An arginine near the start of a helix is the landmark of this site, where a small binder meets it with a salt bridge, a backbone hydrogen bond and close packing. It belongs to the target, a two-component system response regulator from Phenylobacterium, of which the sequence here may be a single domain.

Target sequence: MVPLSRELVVLVIDDNVGMRSIMTAVLRALGFSEIRLADDAIEAQKIIPHVKPDLIITDLKMPILDGVTFVRNLRADESNPFSEVPIIVATGHTEEKHVKACIAAGVDQFLAKPITGRALAERITRALSPDRQFVRVGDYNGPHRPMGRNYPSADVE

Starting minibinder, 66 residues: MKLETKDVDEKEFEKVKEEAKKEGLPYREIEVGGSTLLQVRDGNKLFFFALDSPDDPLQRLVDKLQ

Here is the predicted structure of the unmutated complex.
Amino acid sequence: MVPLSRELVVLVIDDNVGMRSIMTAVLRALGFSEIRLADDAIEAQKIIPHVKPDLIITDLKMPILDGVTFVRNLRADESNPFSEVPIIVATGHTEEKHVKACIAAGVDQFLAKPITGRALAERITRALSPDRQFVRVGDYNGPHRPMGRNYPSADVE
Amino acid sequence: MKLETKDVDEKEFEKVKEEAKKEGLPYREIEVGGSTLLQVRDGNKLFFFALDSPDDPLQRLVDKLQ
């Protein structure tokens, strides 16, 4: 009915053709019309200055350059005008150590595979929130982490 | 553009749809990726009302680690 603004550009990075097709279809159904694709992190790095993404959705496990390393490199490059772009990692791998590495690299949101329309809409909503703040503190470059109380801590586990 | 996403039950889903109709707000129902959503536009805000509220173990883990 009423699509999102076409100026919102979403870059999808995934080496699986089927997954790129599914992600594109779900994004379009949600009203995102400006979708750009990369089949690996190296291609993504080359096209980011030209695509000028407002949001990146990337796979975690990719050949040559994995998603954690891709995000860390992008975040660390302060001269890159897109270094602070919101990033969602889409992954079928939910092990705690992988999630910790992504958080430390500066990932904004996480999306479990197989994706659902609801999950994608909700994660995009969070990633594009006007309350999002980007910080560079010590070795951390990424979205400001909430200082929430009473959440169970992984430190005990 | 500001985005909002909220999980709703069937009663609230229909209530929001009726309110959008009465106010003349553009809306549409979306069936995608195993989800049913109502999309409503209100000025510069875009709302997604998701009919289902499934368990999200990955998000719980993420919340615990932050």

All structures and binding changes described here are a computer model's predictions, not experimental observations.

The arginine is target Arg118. The binder lays its β-sheet across it and across the nearby target residues Val26, Ala29, Leu30, Gly117 and Ala121. The binder's second helix covers another patch, around target Val99, Ile103 and Phe110. Each candidate is made by mutating the template, meaning the best design so far, and replaces it only if predicted to bind better. Mutations always refer to the binder.

For binding to the target, D63P is predicted to be harmful. Asp63, in the binder's second helix, only grazes target Arg126, whereas proline meets target Val99 and Phe110. The binder shifts, however, and its Asp56 loses a salt bridge to target Arg123. Proline cannot donate a backbone hydrogen bond, so a disturbed helix is a likely cause.

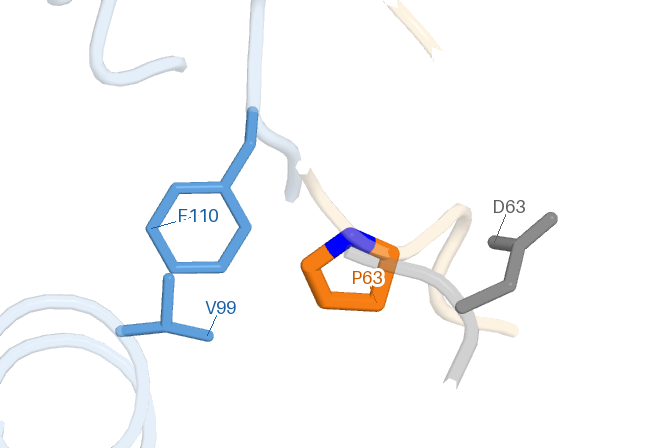
D63P near target Val99 and Phe110, with the old binder laid onto the new pose, the old side chain gray, the new one orange and target residues blue. Only one of the repeated predictions is pictured each time, with dashes for its possible hydrogen bonds; the discussion ignores those that don't recur across predictions.

I'd call Q59Y a heavy loser for predicted binding. The binder's Gln59 hydrogen-bonds to target Arg123 and lies against Arg126. Tyrosine bonds to the backbone of target Ala112 instead, and the salt bridge from binder Asp56 again disappears. The bulky ring probably disrupts the polar network around target Arg123.

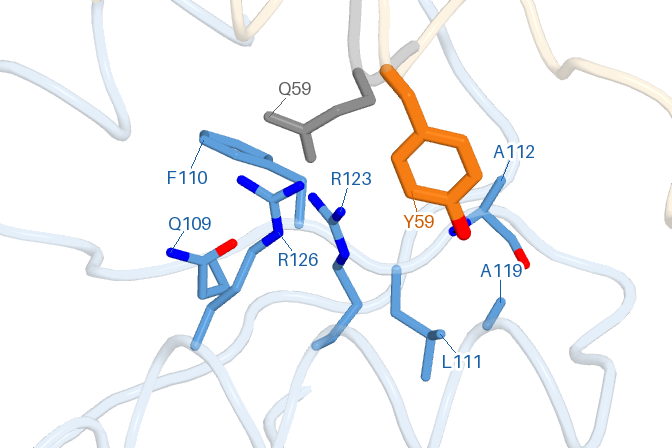
Q59Y among target Phe110, Ala112, Arg123 and Arg126.

The V32L/G33A candidate is assessed next, and its modelled binding is weaker than the template's. Leucine keeps valine's contacts with target Val26 and Ala29 and adds Leu30 and Gly117. In the adjoining loop, alanine touches target Thr116 but lacks glycine's backbone hydrogen bond to target Gly117. The extra packing may not repay that loss, though either mutation could be responsible.

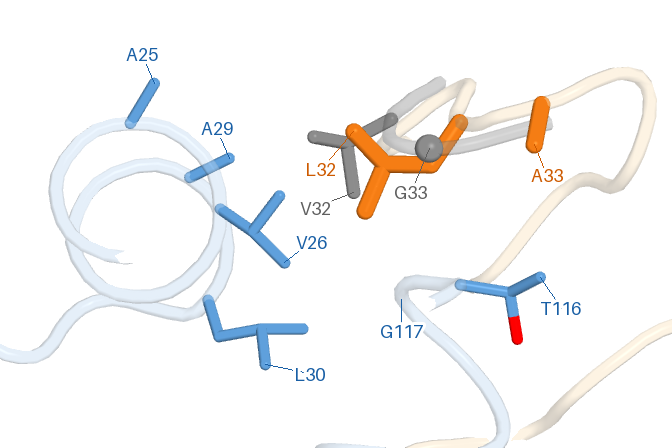
V32L/G33A beside target Val26, Ala29, Leu30, Thr116 and Gly117.

Introduced into the template, V62A produces a predicted loss in binding. Both valine and alanine rest on target Phe110 from the binder's second helix, so the partner is unchanged. Alanine presumably covers less of the aromatic ring, a reminder that keeping a contact is different from filling the space.

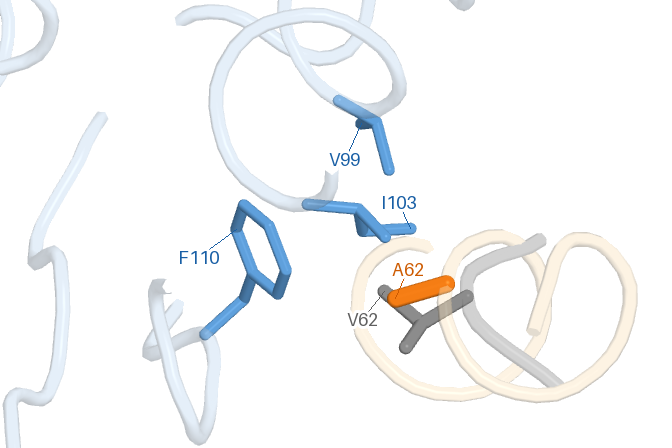
V62A facing target Val99, Ile103 and Phe110.

In the model, R28K/R41V/V62L is harmful to binding. The binder's two arginines hydrogen-bond to the target backbone at Ala29 and Pro3, and neither replacement does. Leucine at 62 reaches beyond target Phe110 to Thr91, Val99 and Ala112, while binder Asp56 loses its salt bridge. Either missing bonds or crowding under the helix could explain the result.

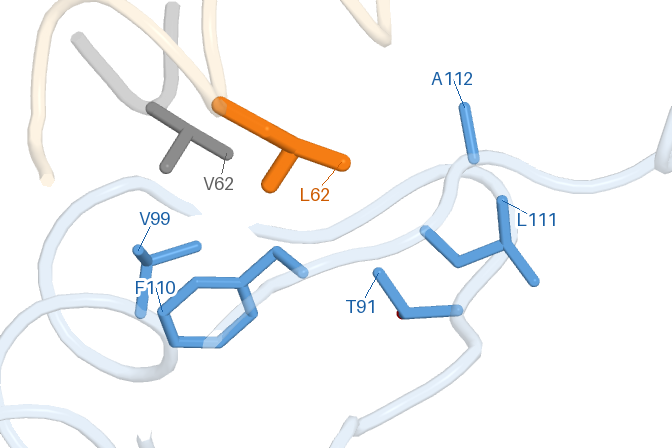
V62L near target Thr91, Val99, Phe110 and Ala112, with the old binder laid onto the new pose.

I'd call M1Q/Y27F neutral for predicted binding. The binder's first residue trades packing against target Leu4 for a hydrogen bond to the backbone of target Ser5. Position 27 goes from having no stable partner to brushing target Val2. These peripheral exchanges seem to matter little, and the starting design remains the template.

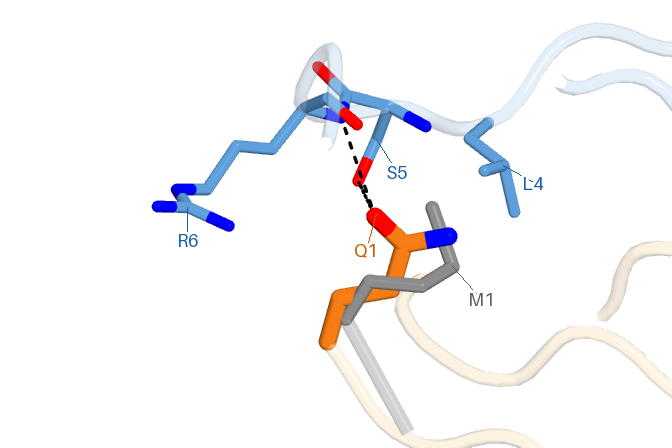
M1Q beside target Leu4, Ser5 and Arg6.

With L37F/Q39M, computed binding is far weaker than the template's. On the binder's third strand, Leu37 sits against target Gly117, and Gln39 hydrogen-bonds to the backbone of target Leu30. The candidate cannot be placed reliably on the target, so its contacts are unknown. An oversized ring or the loss of a polar partner are only possibilities.

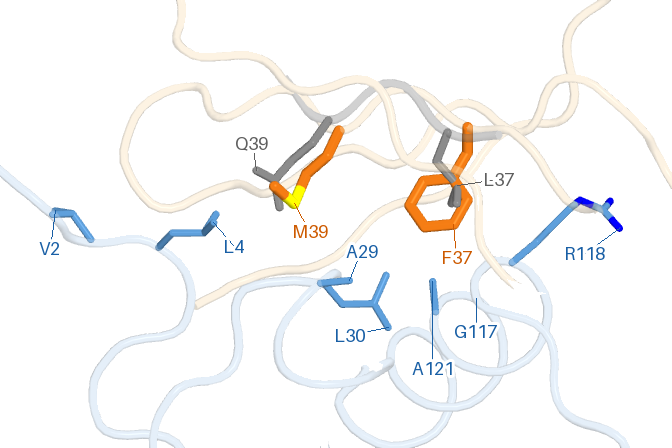
L37F/Q39M with target Leu30, Gly117, Arg118 and Ala121.

Placed in the template, R28I/V32S produces a large loss in expected binding. Again the model settles on no trustworthy arrangement. Isoleucine lacks the polar group with which binder Arg28 can bond to the backbone of target Ala29, and serine is a poor chemical substitute for valine against the nonpolar target Val26 and Ala29. Both might loosen the second strand.

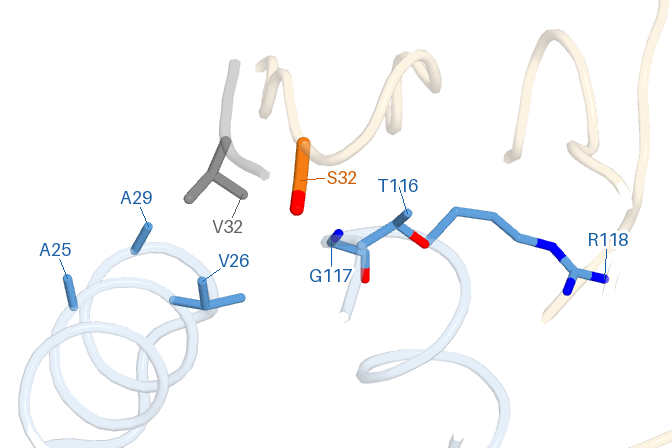
V32S near target Val26, Ala29 and Gly117, with the candidate laid onto the earlier design's pose.

For binding to the target, G33Q is predicted to be beneficial. Glutamine preserves the loop's backbone hydrogen bond to target Gly117 and extends over target Ile22, Val26 and Thr116, although binder Leu37 loses touch with Gly117. The gain plausibly comes from covering new surface while keeping the existing bond. This candidate becomes the template.

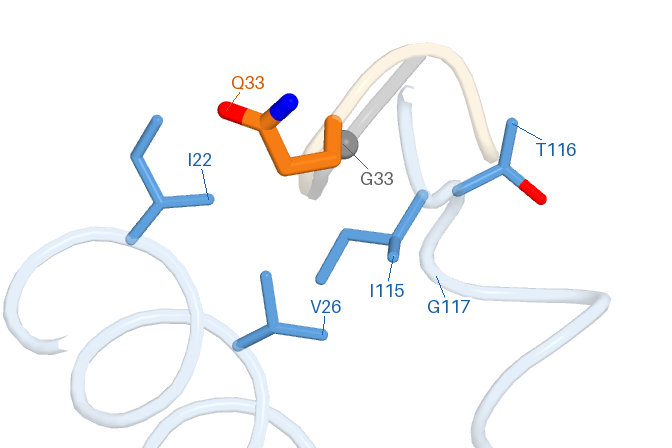
G33Q beside target Ile22, Val26, Thr116 and Gly117.

I'd call Y27H neutral for modelled binding. Tyrosine and histidine both merely skim target Val2 from the binder's second strand. Together with the earlier phenylalanine, this suggests that the type of ring matters little here. The template keeps Tyr27.

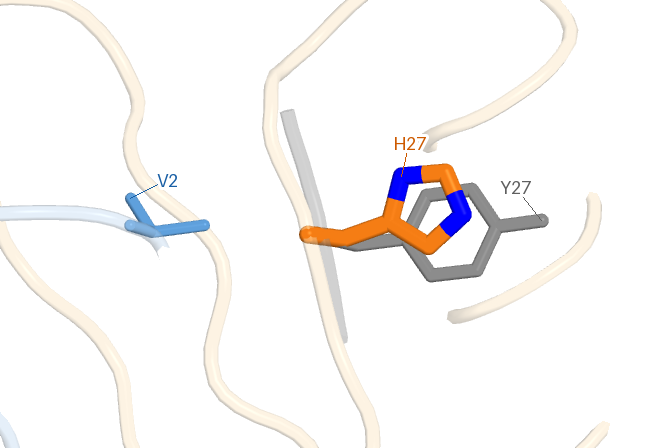
Y27H near target Val2.

For Q39Y/S53D/V62I, predicted binding is much weaker than that of the template. Tyrosine gives up glutamine's hydrogen bond to the backbone of target Leu30 and leans on target Leu4. Aspartate turns a faint contact with target Arg118 into a salt bridge, and isoleucine stays on target Phe110. The blame cannot be assigned, but a new salt bridge evidently does not guarantee a better design.

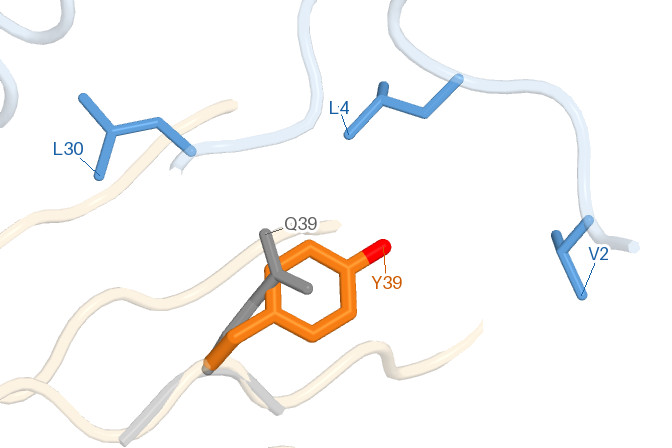
Q39Y with target Val2, Leu4 and Leu30.

Introduced alone, R41V produces no net change in computed binding. Binder Arg41 touches target Val2 and Leu4 and bonds to the backbone of Pro3 and Leu4, while valine makes no lasting contact. The target's N-terminal tail may be too mobile for these interactions to count for much. Arg41 stays, and suspicion for the earlier R28K/R41V/V62L result shifts toward the other two mutations.

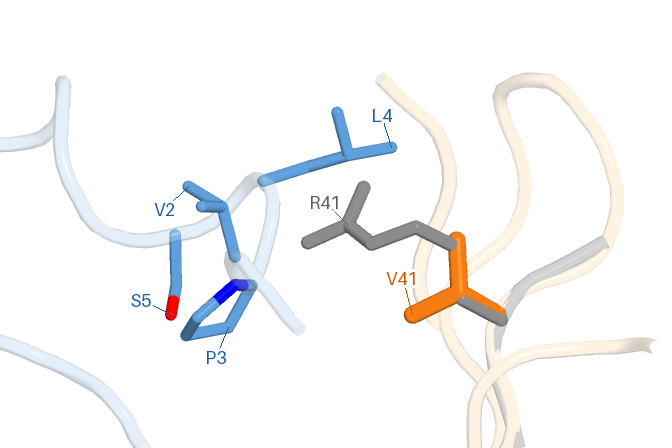
R41V beside target Val2, Pro3, Leu4 and Ser5.

The model finds L58E/Q59N/L61I harmful to binding. Binder Leu58 nestles among target Thr94, Phe110, Leu111 and Ala112, whereas glutamate only hydrogen-bonds to Thr94. Asparagine at 59 retains a bond to target Arg123, but isoleucine at 61 loses leucine's contacts with target Glu96 and Val99. New polar contacts form along the helix, apparently without making up for the lost hydrophobic packing.

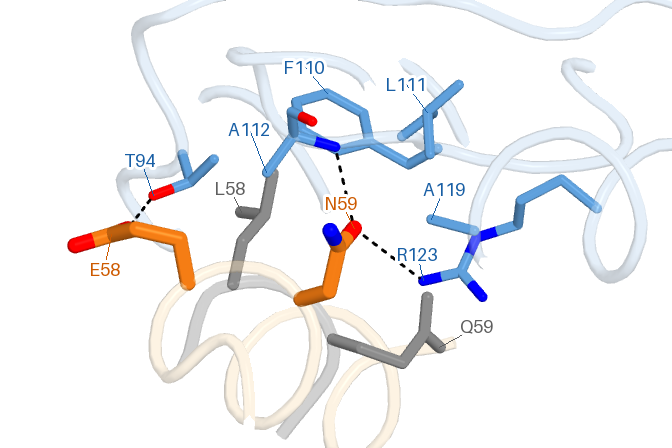
L58E/Q59N near target Thr94, Phe110, Ala112 and Arg123, with the old binder laid onto the new pose.

I'd call Q33G/F48I a loser by a wide margin in predicted binding. Returning to glycine removes the loop's packing against target Ile22, Val26 and Thr116. On the binder's fourth strand, Phe48 spans target Leu30 and Ala121, but isoleucine reaches only Ala121. Undoing G33Q should cost something, and the size of the drop suggests that losing the ring adds to it.

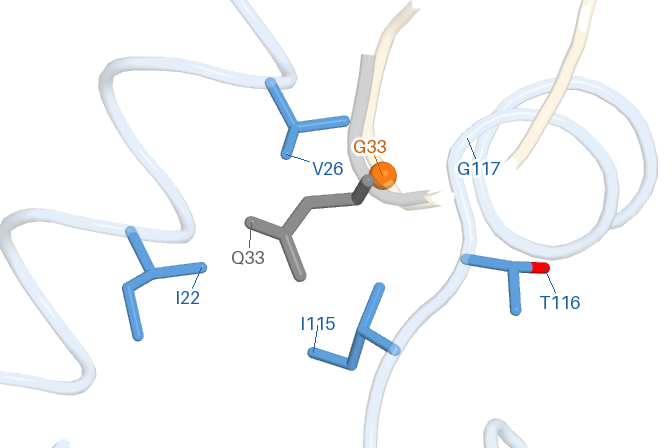
Q33G beside target Ile22, Val26, Thr116 and Gly117.

The V32M candidate has modelled binding far weaker than the template's. Like leucine before it, methionine adds target Leu30 and Gly117 to valine's contacts, and again binder residue 33 loses its backbone hydrogen bond to Gly117. This time residue 33 is unchanged, which suggests that a longer side chain at 32 is enough to pry the loop away.

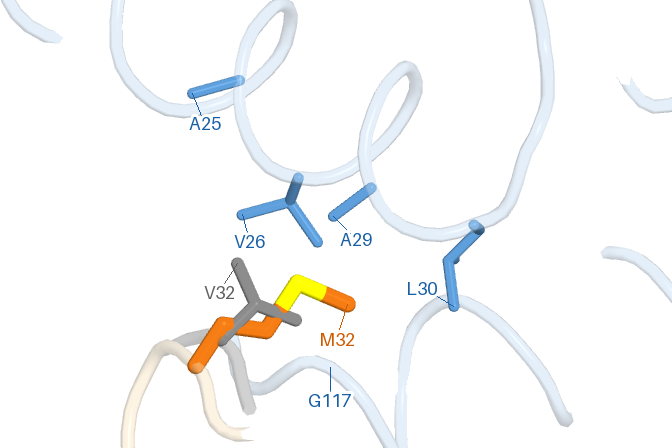
V32M among target Val26, Ala29, Leu30 and Gly117.

Added to the template, E23K/L46I produces a predicted gain in binding. Position 23, in the binder's first helix, has no persistent target contact before or after. Isoleucine at 46 touches target Leu4 more lightly than leucine does, and binder Arg41 stops packing there. The contacts do not explain the gain. Both mutations are carried forward.

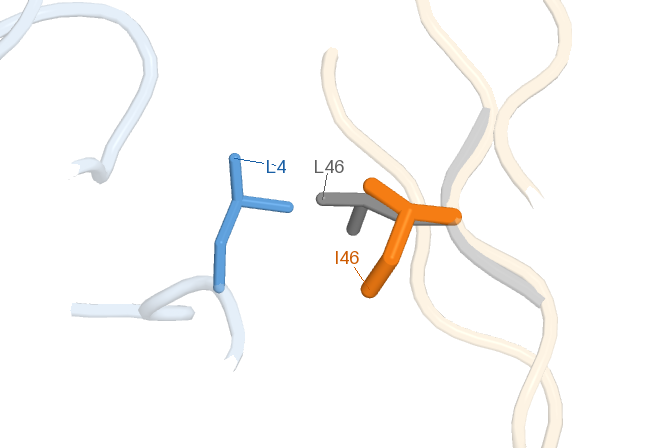
L46I next to target Leu4.

For binding to the target, V16A/F48W/D52N is computed to be beneficial. Tryptophan keeps phenylalanine's contacts with target Leu30 and Ala121 and also reaches target Phe32, while binder positions 16 and 52 stay out of contact. Fuller coverage of this hydrophobic patch is an attractive explanation, although no candidate tests F48W alone. All three mutations enter the template.

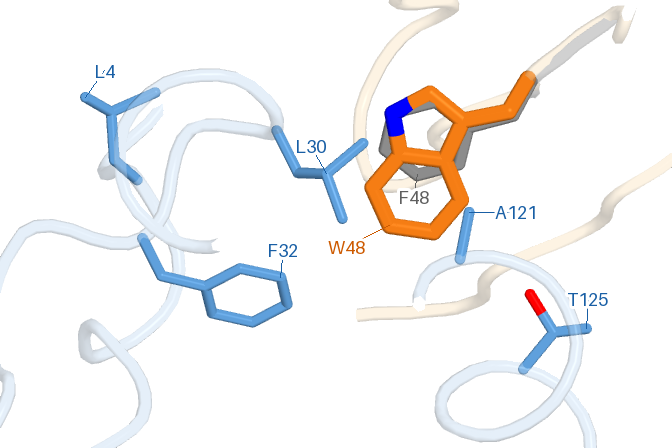
F48W among target Leu30, Phe32 and Ala121.

I'd call T5V/L58I/L61V a heavy loser for expected binding. Valine lacks the hydroxyl of binder Thr5, and hydrogen bonds to target Ala121 and Thr125 vanish. Isoleucine at 58 keeps only target Thr94, and valine at 61 falls away from target Glu96 and Val99. These β-branched residues generally suit helices less well than leucine, so both strand and helix may suffer.

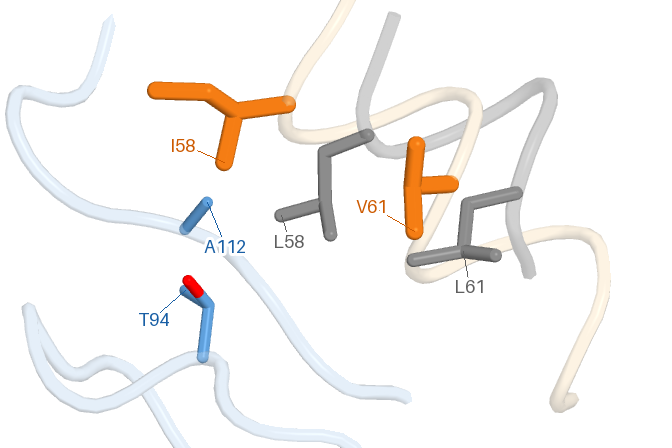
L58I/L61V near target Thr94 and Ala112, with the old binder laid onto the new pose.

With Q33H/L61V/D63E, predicted binding is much weaker than the template's. Histidine keeps the backbone bond to target Gly117 and the packing on Ile22 and Val26, but misses Thr116. Valine scarcely reaches leucine's partners, target Glu96 and Val99. Glutamate preserves the salt bridge that binder Asp63 now makes with target Arg126. Thinner packing at 33 or 61 is the likeliest cause, though neither is isolated.

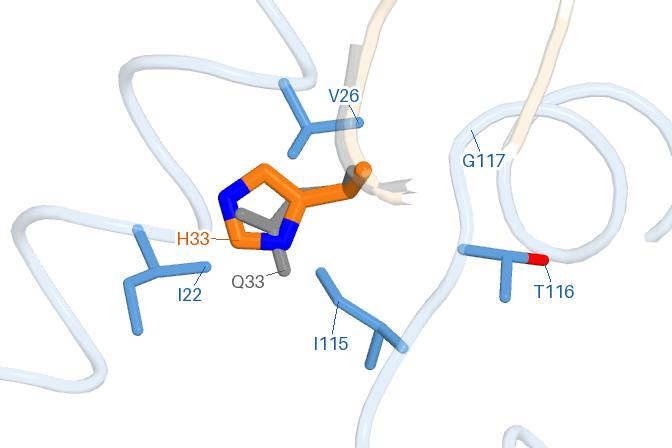
Q33H beside target Ile22, Val26, Thr116 and Gly117.

The best design overall carries V16A/E23K/G33Q/L46I/F48W/D52N. It is predicted to bind far better than the starting design, and its interface is modelled with confidence.

Final sequence: MKLETKDVDEKEFEKAKEEAKKKGLPYREIEVQGSTLLQVRDGNKIFWFALNSPDDPLQRLVDKLQ

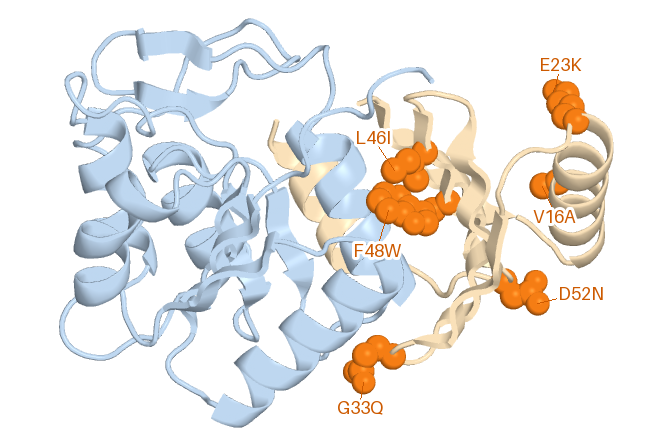
The whole final complex, with the target pale blue, the binder pale orange and side chains that differ from the start as orange spheres.

The predictions favor a binder that covers both hydrophobic patches while preserving its hydrogen bonds to the target's helices. On the sheet side, that means compact valine at 32 against target Val26 and Ala29, and glutamine at 33, which adds packing while its backbone holds target Gly117. A large aromatic at 48, over target Leu30, Phe32 and Ala121, also appears favored, as do the hydrogen-bonding binder residues Thr5, Arg28 and Gln39, though this evidence comes from combined mutations. The binder's Asp7 and Ser35 engage target Arg118 but are never varied.

On the second helix, the predictions favor leucines at 58 and 61 and valine at 62, which join the untested Leu65 around target Val99 and Phe110. Beside them, binder Asp56, Gln59 and Asp63 supply acidic and polar partners for target Arg118, Arg123 and Arg126. The changes to avoid are longer side chains at 32, alanine at 62, a bulky ring at 59, proline in the helix and, probably, charged or β-branched replacements for its leucines. Contacts with the target's N-terminal tail, from binder positions 1, 27, 41 and 46, seem to contribute little to predicted binding.